The target is the small subunit of an archaeal phosphomevalonate dehydratase. The binder, an antibody Fv, sits on a site formed by helices and neighboring loops.

Target sequence: MKELNGRIISKGVVEGEAIISKSPISFLGGVNEEGIVTDKENELFGKSIANKIFVFPSGKGSTVGSYVIYGLAKRGLLKGMVNFESEPIVATGAILGKIPLVDKVNIDEIKDGDIVVVDGNTGTVKIKEQ

Starting design: VH: QVQLVQSGAEVKKPGSSVKVSCKASGGIFDFLIISWVRQAPGQGLEYLGEVAPLFGLTNYNKKFKGRVTITADKSTSTAYMELSSLRSEDTAVYYCARLHEPPFLVKDTRAYWGQGTMVTVSS VL: DVVMTQSPLSLPVTLGQPASISCRSSQSVVKGDGNIMLNWFQQRPGQSPRRLIYKASNRDSGVPDRFSGSGSGTDFTLKISRVEAEDVGVYYCMQSAGTPLTFGQGTKLEIK

The two are predicted to dock like this:
């Protein structure tokens, strides 16, 4: 089991399959109410982030993005998040949505489909071997 | 229907501060992103910043160099804008407004404006 | 910041004639899902602004059908098919695609 160290942003422990955006994501206009990526220029266009650990470098966009994250969380469509940089929009959405989030992680070490454990209580991300 | 009711006109001296209130009714306050916009006499509209009350998140127009502080009080459904180190060129009508909304959390997408608060800065 | 540029800044119009106001943005105001975050506001003398058009072309409730909006990307137009006396005021475009929210300079419509 490979362990990555990061920063605690939102507490909780979850395990799931990683889905990776290589580019920054705008939650407003980039993810719909069903958890589908709607940004036509994102490599995940048409794919669902539901029931997955969403891995992305950073968010972008307006303060409305916090509400999108919160709304997705209340719908049970966000399991956990890992990124390199959490701006206040992403951080507060995750905290109030009770979605585990660890940032300052080198996301290049996570491969699409990896089974990862996001430990928001210790600030670690563990990649399961197999 | 959302209503935004602002505090009354103020006359201030240069170097002082002003705090304008904006009481909201008719909506879920946590989802009312309150923006502040001012209009100097005979001039256009200028965005100062906003607050997302659910999160306490703010965004500010950096033109004001940290002179603007925007807050929200959920218990009274009231947003506040404070402008410090007042100058004569800060004389304007100050509006609170709901100019955008979180998607899929609210059905009412209309824009709402307060009645405006005249702030006069003079010696 | 997204810069919004309106033209003309002053628009004298004869009653019953059409009017057209242009707004250009310094960058696209279209979100990834195709939504166009461009709004038009009317401010009558002595009043708070009111929204006429949202998402470039959607008329707000209670707005007369002589008002229409069009455009995409960076170039937008507000049209009034037949100007009435009550249309006197200042018209602003505003983008809400990013923060800070930014307004055009305003177009003063007056009857000549």
């Amino acid at each position: 089991m490979k362990e990555l160290n990061g920063r605690i942003i939102s507490k909780g422990v979850v395990e799931g399959e990683a889905i990776i955006s290589k580019s920054p994501i705008s939650f407003l206009g980039g993810v719909n109410e069903e958890g589908i990526v709607t940004d036509k220029e994102n490599e995940l266009f048409g794919k669902s982030i539901a029931n997955k650990i969403f891995v992305f470098p950073s968010g972008k966009g307006s303060t409305v993005g916090s509400y999108v994250i919160y709304g997705l969380a209340k719908r049970g469509l966000l399991k956990g998040m890992v990124n390199f940089e959490s701006e206040p929009i992403v951080a507060t959405g995750a905290i109030l949505g009770k979605i585990p989030l660890v940032d300052k992680v080198n996301i290049d070490e996570i491969k699409d489909g990896d089974i990862v454990v996001v430990d928001g209580n210790t600030g670690t991300v563990k990649i399961k071997e197999q | 229907q959302v209503q935004l009711v602002q505090s009354g006109a103020e006359v201030k001296k240069p170097g002082s501060s002003v705090k304008v209130s904006c009481k909201a009714s008719g909506g879920i306050f946590d989802f009312l992103i309150i923006s502040w916009v001012r209009q100097a006499p005979g001039q256009g509209l200028e965005y100062l910043g906003e607050v997302a009350p659910l999160f306490g998140l703010t965004n500010y127009n950096k033109k004001f160099k940290g002179r603007v502080t925007i807050t929200a009080d959920k218990s009274t459904s009231t947003a506040y804008m404070e402008l410090s180190s007042l100058r004569s060129e800060d004389t304007a009508v100050y509006y609170c407004a709901r100019l955008h909304e979180p998607p899929f959390l609210v059905k009412d997408t209309r824009a709402y404006w307060g009645q405006g608060t005249m702030v006069t800065v003079s010696s | 910041d997204v810069v919004m540029t309106q033209s003309p800044l002053s628009l004298p119009v004869t009653l019953g004639q059409p009017a057209s106001i242009s707004c250009r943005s310094s960058q696209s105001v279209v979100k990834g899902d195709g939504n166009i975050m461009l709004n038009w506001f009317q401010q009558r003398p002595g009043q708070s602004p009111r929204r006429l058009i949202y998402k470039a072309s959607n008329r707000d409730s209670g707005v007369p059908d002589r008002f229409s909006g069009s455009g995409s990307g960076t170039d937008f137009t507000l049209k009034i098919s037949r100007v009435e006396a009550e249309d006197v005021g200042v018209y602003y475009c505003m983008q809400s695609a990013g923060t800070p929210l930014t307004f055009g300079q305003g177009t003063k419509l007056e009857i000549k």

Numbering runs sequentially along each chain. Antibody residues are marked VH or VL, and unmarked residues belong to the target. All structures and effects described here come from computation, not from experiment.

At the start, all three heavy-chain CDR loops gather around target Y67. CDR-H2 also reaches T92 and L96, CDR-H3 lies over V64 and V68, and CDR-L1 meets the loop at L28 and G29. Each round is compared with the baseline, the best design so far.

What happens when VH F55T and VH F104K replace two aromatic rings?

Prediction: The variant binds more weakly and is set aside. In the baseline, VH F55 of CDR-H2 rests against S66, Y67, Y70, T92 and L96. VH F104 of CDR-H3 touches E33, V68 and R75, and forms a backbone hydrogen bond to R75. The variant cannot be placed reliably, so lost hydrophobic packing is only a likely cause, and neither mutation can be singled out.

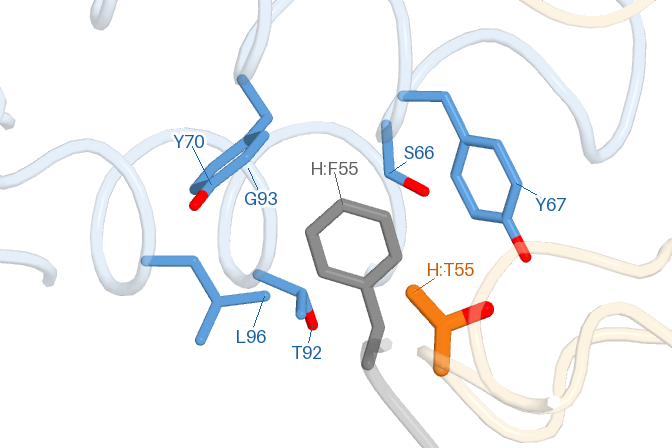
VH F55T is shown near target Y67, Y70, T92 and L96, with the old side chain gray, the new one orange and target residues blue. Each close-up shows one of several predicted models, with close polar atoms joined by dashes; the description keeps to bonds found in a majority of the models.

How does CDR-H3 respond to VH F104I with VH L105R?

Prediction: Binding is far weaker, and the baseline stands. Isoleucine keeps VH position 104 hydrophobic but lacks the broad ring that lies against V68. Arginine puts a charge where VH L105 touches Y67. Either could disturb the fit, though there is no dependable model of the new contacts.

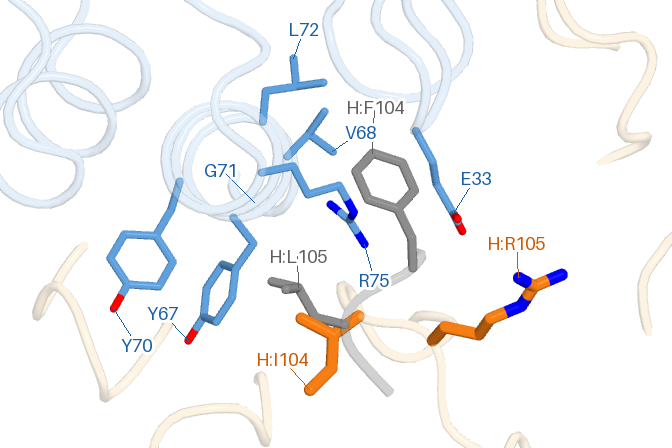
VH F104I and VH L105R are shown with target E33, Y67, V68 and R75.

What do two prolines, VH E101P and VH F104P, do to the same loop?

Prediction: This design binds far more weakly and is dropped. VH E101 only grazes V64, so it has little contact to lose, whereas VH F104 gives up a well-packed ring. Proline also restricts the backbone and might reshape the loop. The variant's position on the target is too uncertain to test either explanation.

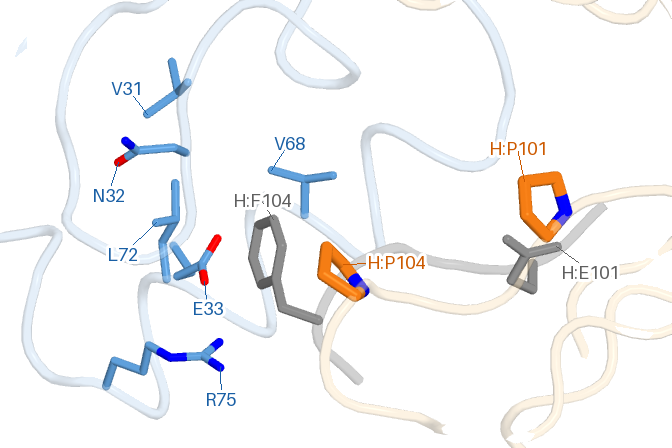
VH E101P and VH F104P are overlaid on the earlier design's pose near target E33, V68, L72 and R75.

What is the effect of VL K31L in CDR-L1?

Prediction: The antibody binds far more tightly, and this becomes the baseline. The lysine lies against L28, while the leucine contacts both L28 and G29. A nonpolar side chain probably suits this patch because it can be buried without stripping water from a charge. Elsewhere, VH L57 gains contact with T63, and VH F104 stops packing against R75.

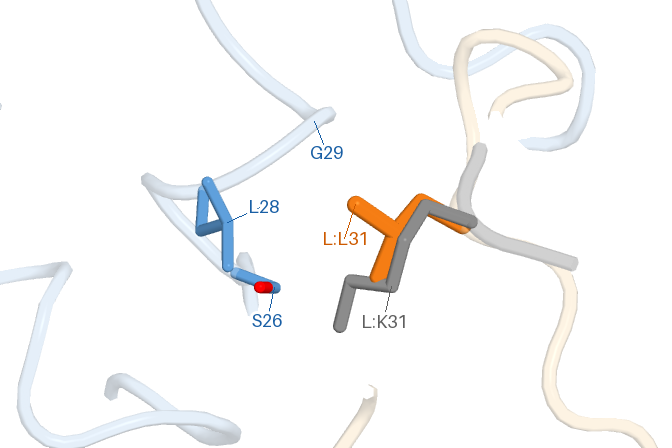
VL K31L is shown beside target S26, L28 and G29.

How does VH F55K fare alongside VL D33H?

Prediction: The pair binds far more weakly and is not kept. Lysine at VH position 55 still reaches T92 and L96 but loses S66, Y67 and Y70, suggesting that a slender chain cannot cover what the ring does. VL D33 touches G29 and shares a backbone-to-backbone hydrogen bond with it, whereas the histidine's backbone bonds to that of T38. VL G32 also loses its backbone bond to K40, and VH L54 leaves Y70. New CDR-H3 contacts with Y70 and L72 apparently do not compensate.

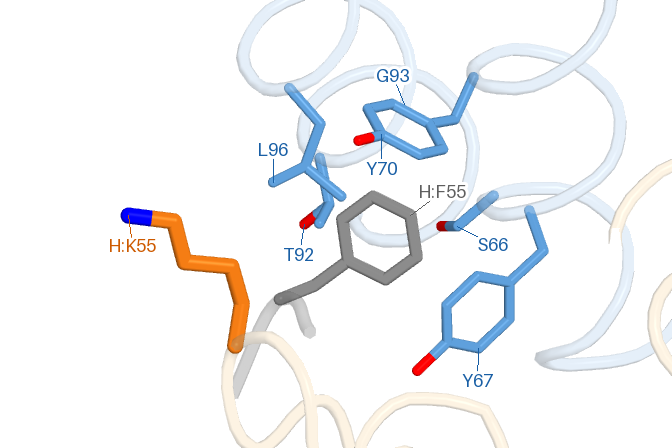
VH F55K is shown among target S66, Y67, Y70, T92 and L96.

What if CDR-H2 takes two small polar residues, VH F55T and VH L57S?

Prediction: It binds more weakly, leaving the baseline unchanged. Threonine retains Y67, T92 and L96 but not S66 or Y70. VH L57 nestles against T63, P88 and I89, while serine merely brushes T63 and S66. Both mutations remove nonpolar surface, which plausibly outweighs a new backbone hydrogen bond from VH L54 to Y67 and a contact between VH F104 and L72.

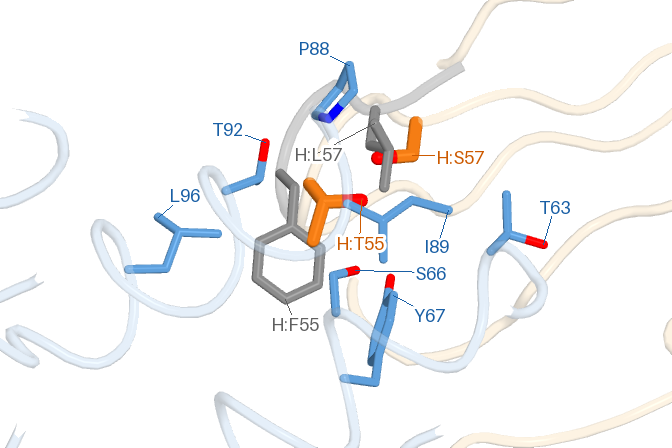
VH F55T and VH L57S are shown with target T63, Y67, P88, I89, T92 and L96.

What comes of combining VH H100R and VH E101P in CDR-H3?

Prediction: The design binds more tightly, and both mutations are carried forward. Arginine keeps the histidine's contact with V64 and adds a hydrogen bond to S62. Proline loses the glutamate's faint touch on V64 but may stiffen the loop. Packing also spreads, with VH F31 and VH L105 meeting Y70 and VH F104 meeting L72. The two contributions cannot be separated, but VH E101P is evidently tolerated here, which casts suspicion on VH F104P in the earlier proline pair.

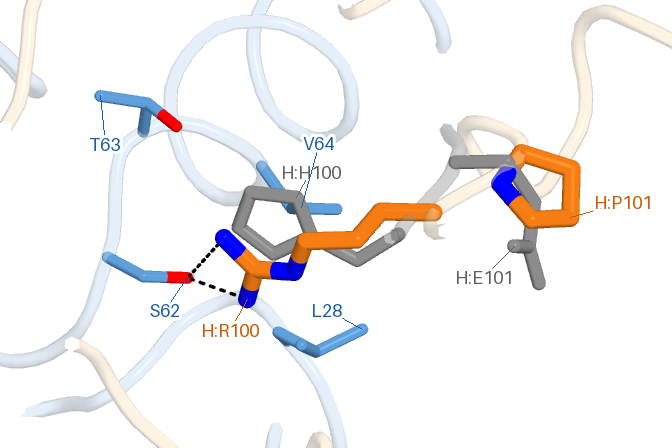
VH H100R and VH E101P are shown near target L28, S62, T63 and V64.

Does removing a charge with VL D33N matter?

Prediction: Binding is about the same, so the baseline keeps aspartate. Asparagine preserves both the packing and the hydrogen bond with G29, and adds contact with T38. That bond joins two backbones, which may explain why a neutral side chain of similar shape serves equally well.

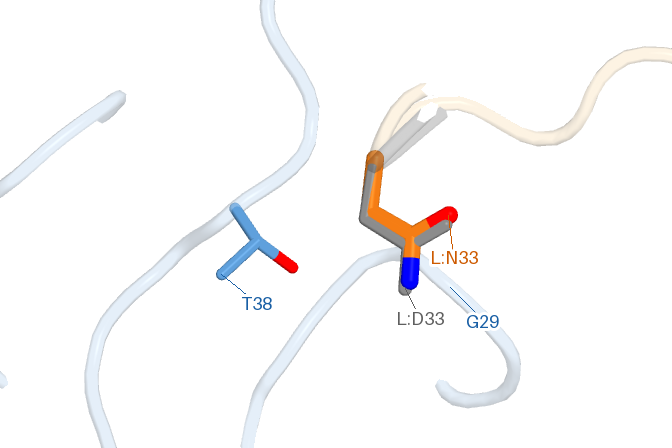
VL D33N is shown next to target G29 and T38.

What follows when VH R100H is paired with VL G32L?

Prediction: The variant binds far more weakly and is discarded. Histidine still touches V64 but lacks the hydrogen bond to S62. In CDR-L1, the glycine's backbone bond with K40 gives way to leucine packing against D39, and elsewhere VH L105 loses G71. Glycine may permit a backbone shape that leucine disfavors, although the reversion to histidine could share the blame.

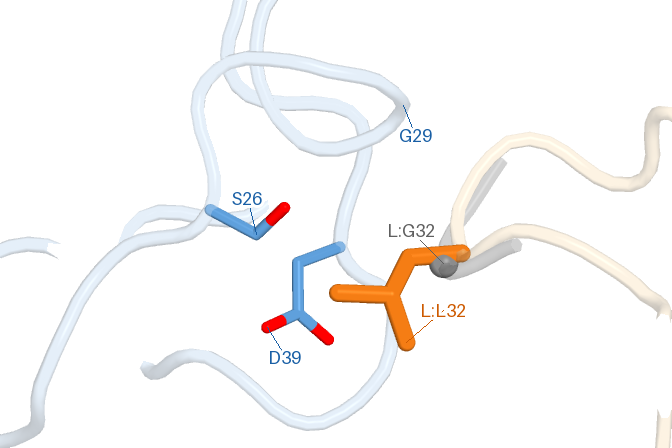
VL G32L is shown with target S26, G29 and D39.

What does VH F55S do on its own?

Prediction: The antibody binds far more weakly, so phenylalanine stays. No trustworthy bound arrangement emerges, but serine is presumably too small and polar to span the surface from Y67 and Y70 to T92 and L96. This round isolates VH position 55 and agrees with the paired rounds that put threonine or lysine there.

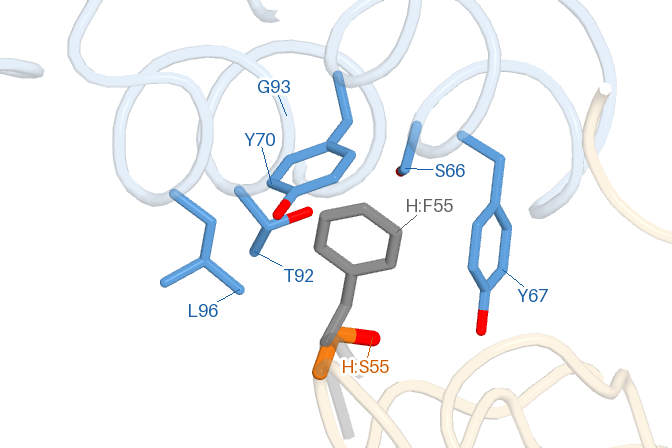
VH F55S is overlaid on the earlier design's pose beside target Y67, Y70, T92 and L96.

How do VH R100Y and VH F104N act together?

Prediction: Binding is weaker, and neither is retained. Tyrosine maintains contact with V64 without bonding to S62. VH F104 touches N32, E33, V68 and L72 in the baseline, and asparagine keeps only E33. VH I33 also loses V64, while VH L105 loses Y70 and G71. Both the missing hydrogen bond and the thinner packing may contribute.

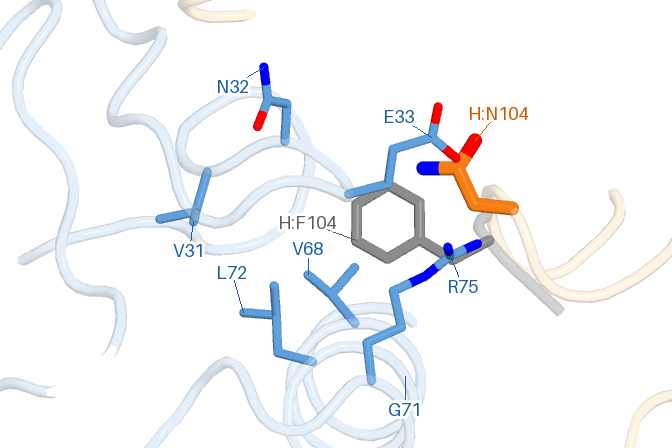
VH F104N is shown among target N32, E33, V68 and L72.

What about VH R100K with VH P103G?

Prediction: This design binds more tightly and becomes the baseline. Lysine keeps the arginine's contact with V64 and its hydrogen bond to S62, and also bonds to T63. Glycine gives up the proline's packing against L28, V64 and V68, only skimming the valines, while VH F104 trades N32 for R75. The added bond, a more adaptable loop or both could account for the gain.

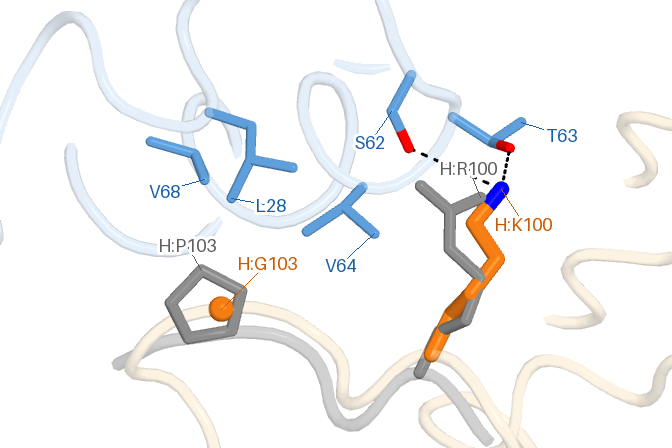
VH R100K and VH P103G are shown with target L28, S62, T63, V64 and V68.

What is the effect of VH N59V in CDR-H2?

Prediction: Binding is essentially unchanged, and the mutation is not adopted. Asparagine and valine both make only glancing contact with T63, so this position probably lies too near the rim for their difference in polarity to count.

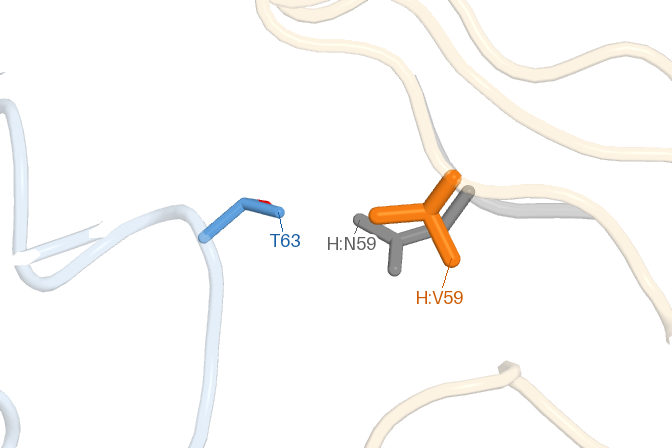
VH N59V is shown near target T63.

How does the design respond to VH G103N?

Prediction: It binds more weakly, so glycine remains. The glycine lightly touches V64 and V68, and asparagine finds no lasting contact with the target. So small a difference explains little. Asparagine may suit the loop's shape less well, or be too polar for these surroundings.

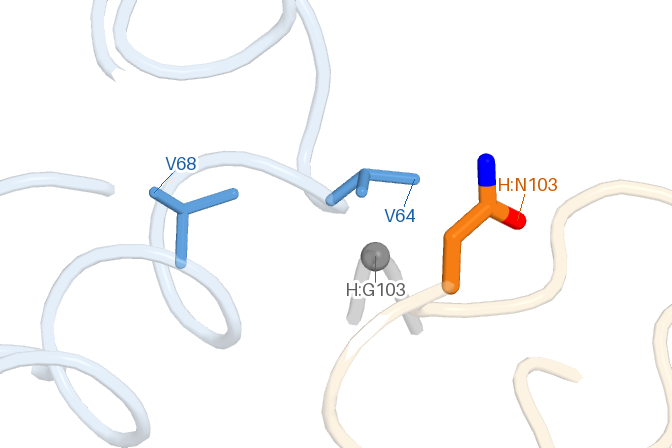
VH G103N is shown beside target V64 and V68.

The best design overall carries VL K31L, VH H100K, VH E101P and VH P103G, and is predicted to bind far more tightly than the start, with a confidently modelled interface.

Final design: VH: QVQLVQSGAEVKKPGSSVKVSCKASGGIFDFLIISWVRQAPGQGLEYLGEVAPLFGLTNYNKKFKGRVTITADKSTSTAYMELSSLRSEDTAVYYCARLKPPGFLVKDTRAYWGQGTMVTVSS VL: DVVMTQSPLSLPVTLGQPASISCRSSQSVVLGDGNIMLNWFQQRPGQSPRRLIYKASNRDSGVPDRFSGSGSGTDFTLKISRVEAEDVGVYYCMQSAGTPLTFGQGTKLEIK

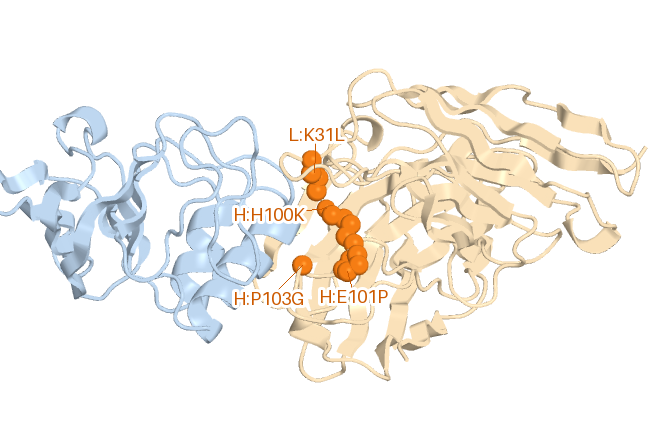
The whole final complex is shown with the target pale blue, the binder pale orange and the side chains that differ from the start as orange spheres.

Against this target, the predictions favor broad hydrophobic coverage of the helices. Phenylalanine at VH 55 spans Y67, Y70, T92 and L96, and phenylalanine at VH 104 covers V68 and L72, with support from VH L57 and VH L105. On the neighboring loops, the predictions favor leucine at VL 31 against L28 and G29, along with the backbone hydrogen bonds made by glycine at VL 32 and aspartate or asparagine at VL 33. At VH 100 they favor a long, positively charged hydrogen-bond donor, with lysine reaching both S62 and T63 in a loop that has proline at VH 101 and glycine at VH 103.

The clearest things to avoid, each seen in a single mutation, are serine at VH 55, lysine at VL 31 and asparagine at VH 103. Paired mutations also argue against removing the ring at VH 104, making VH 57 or VH 105 polar, and adding bulk at VL 32.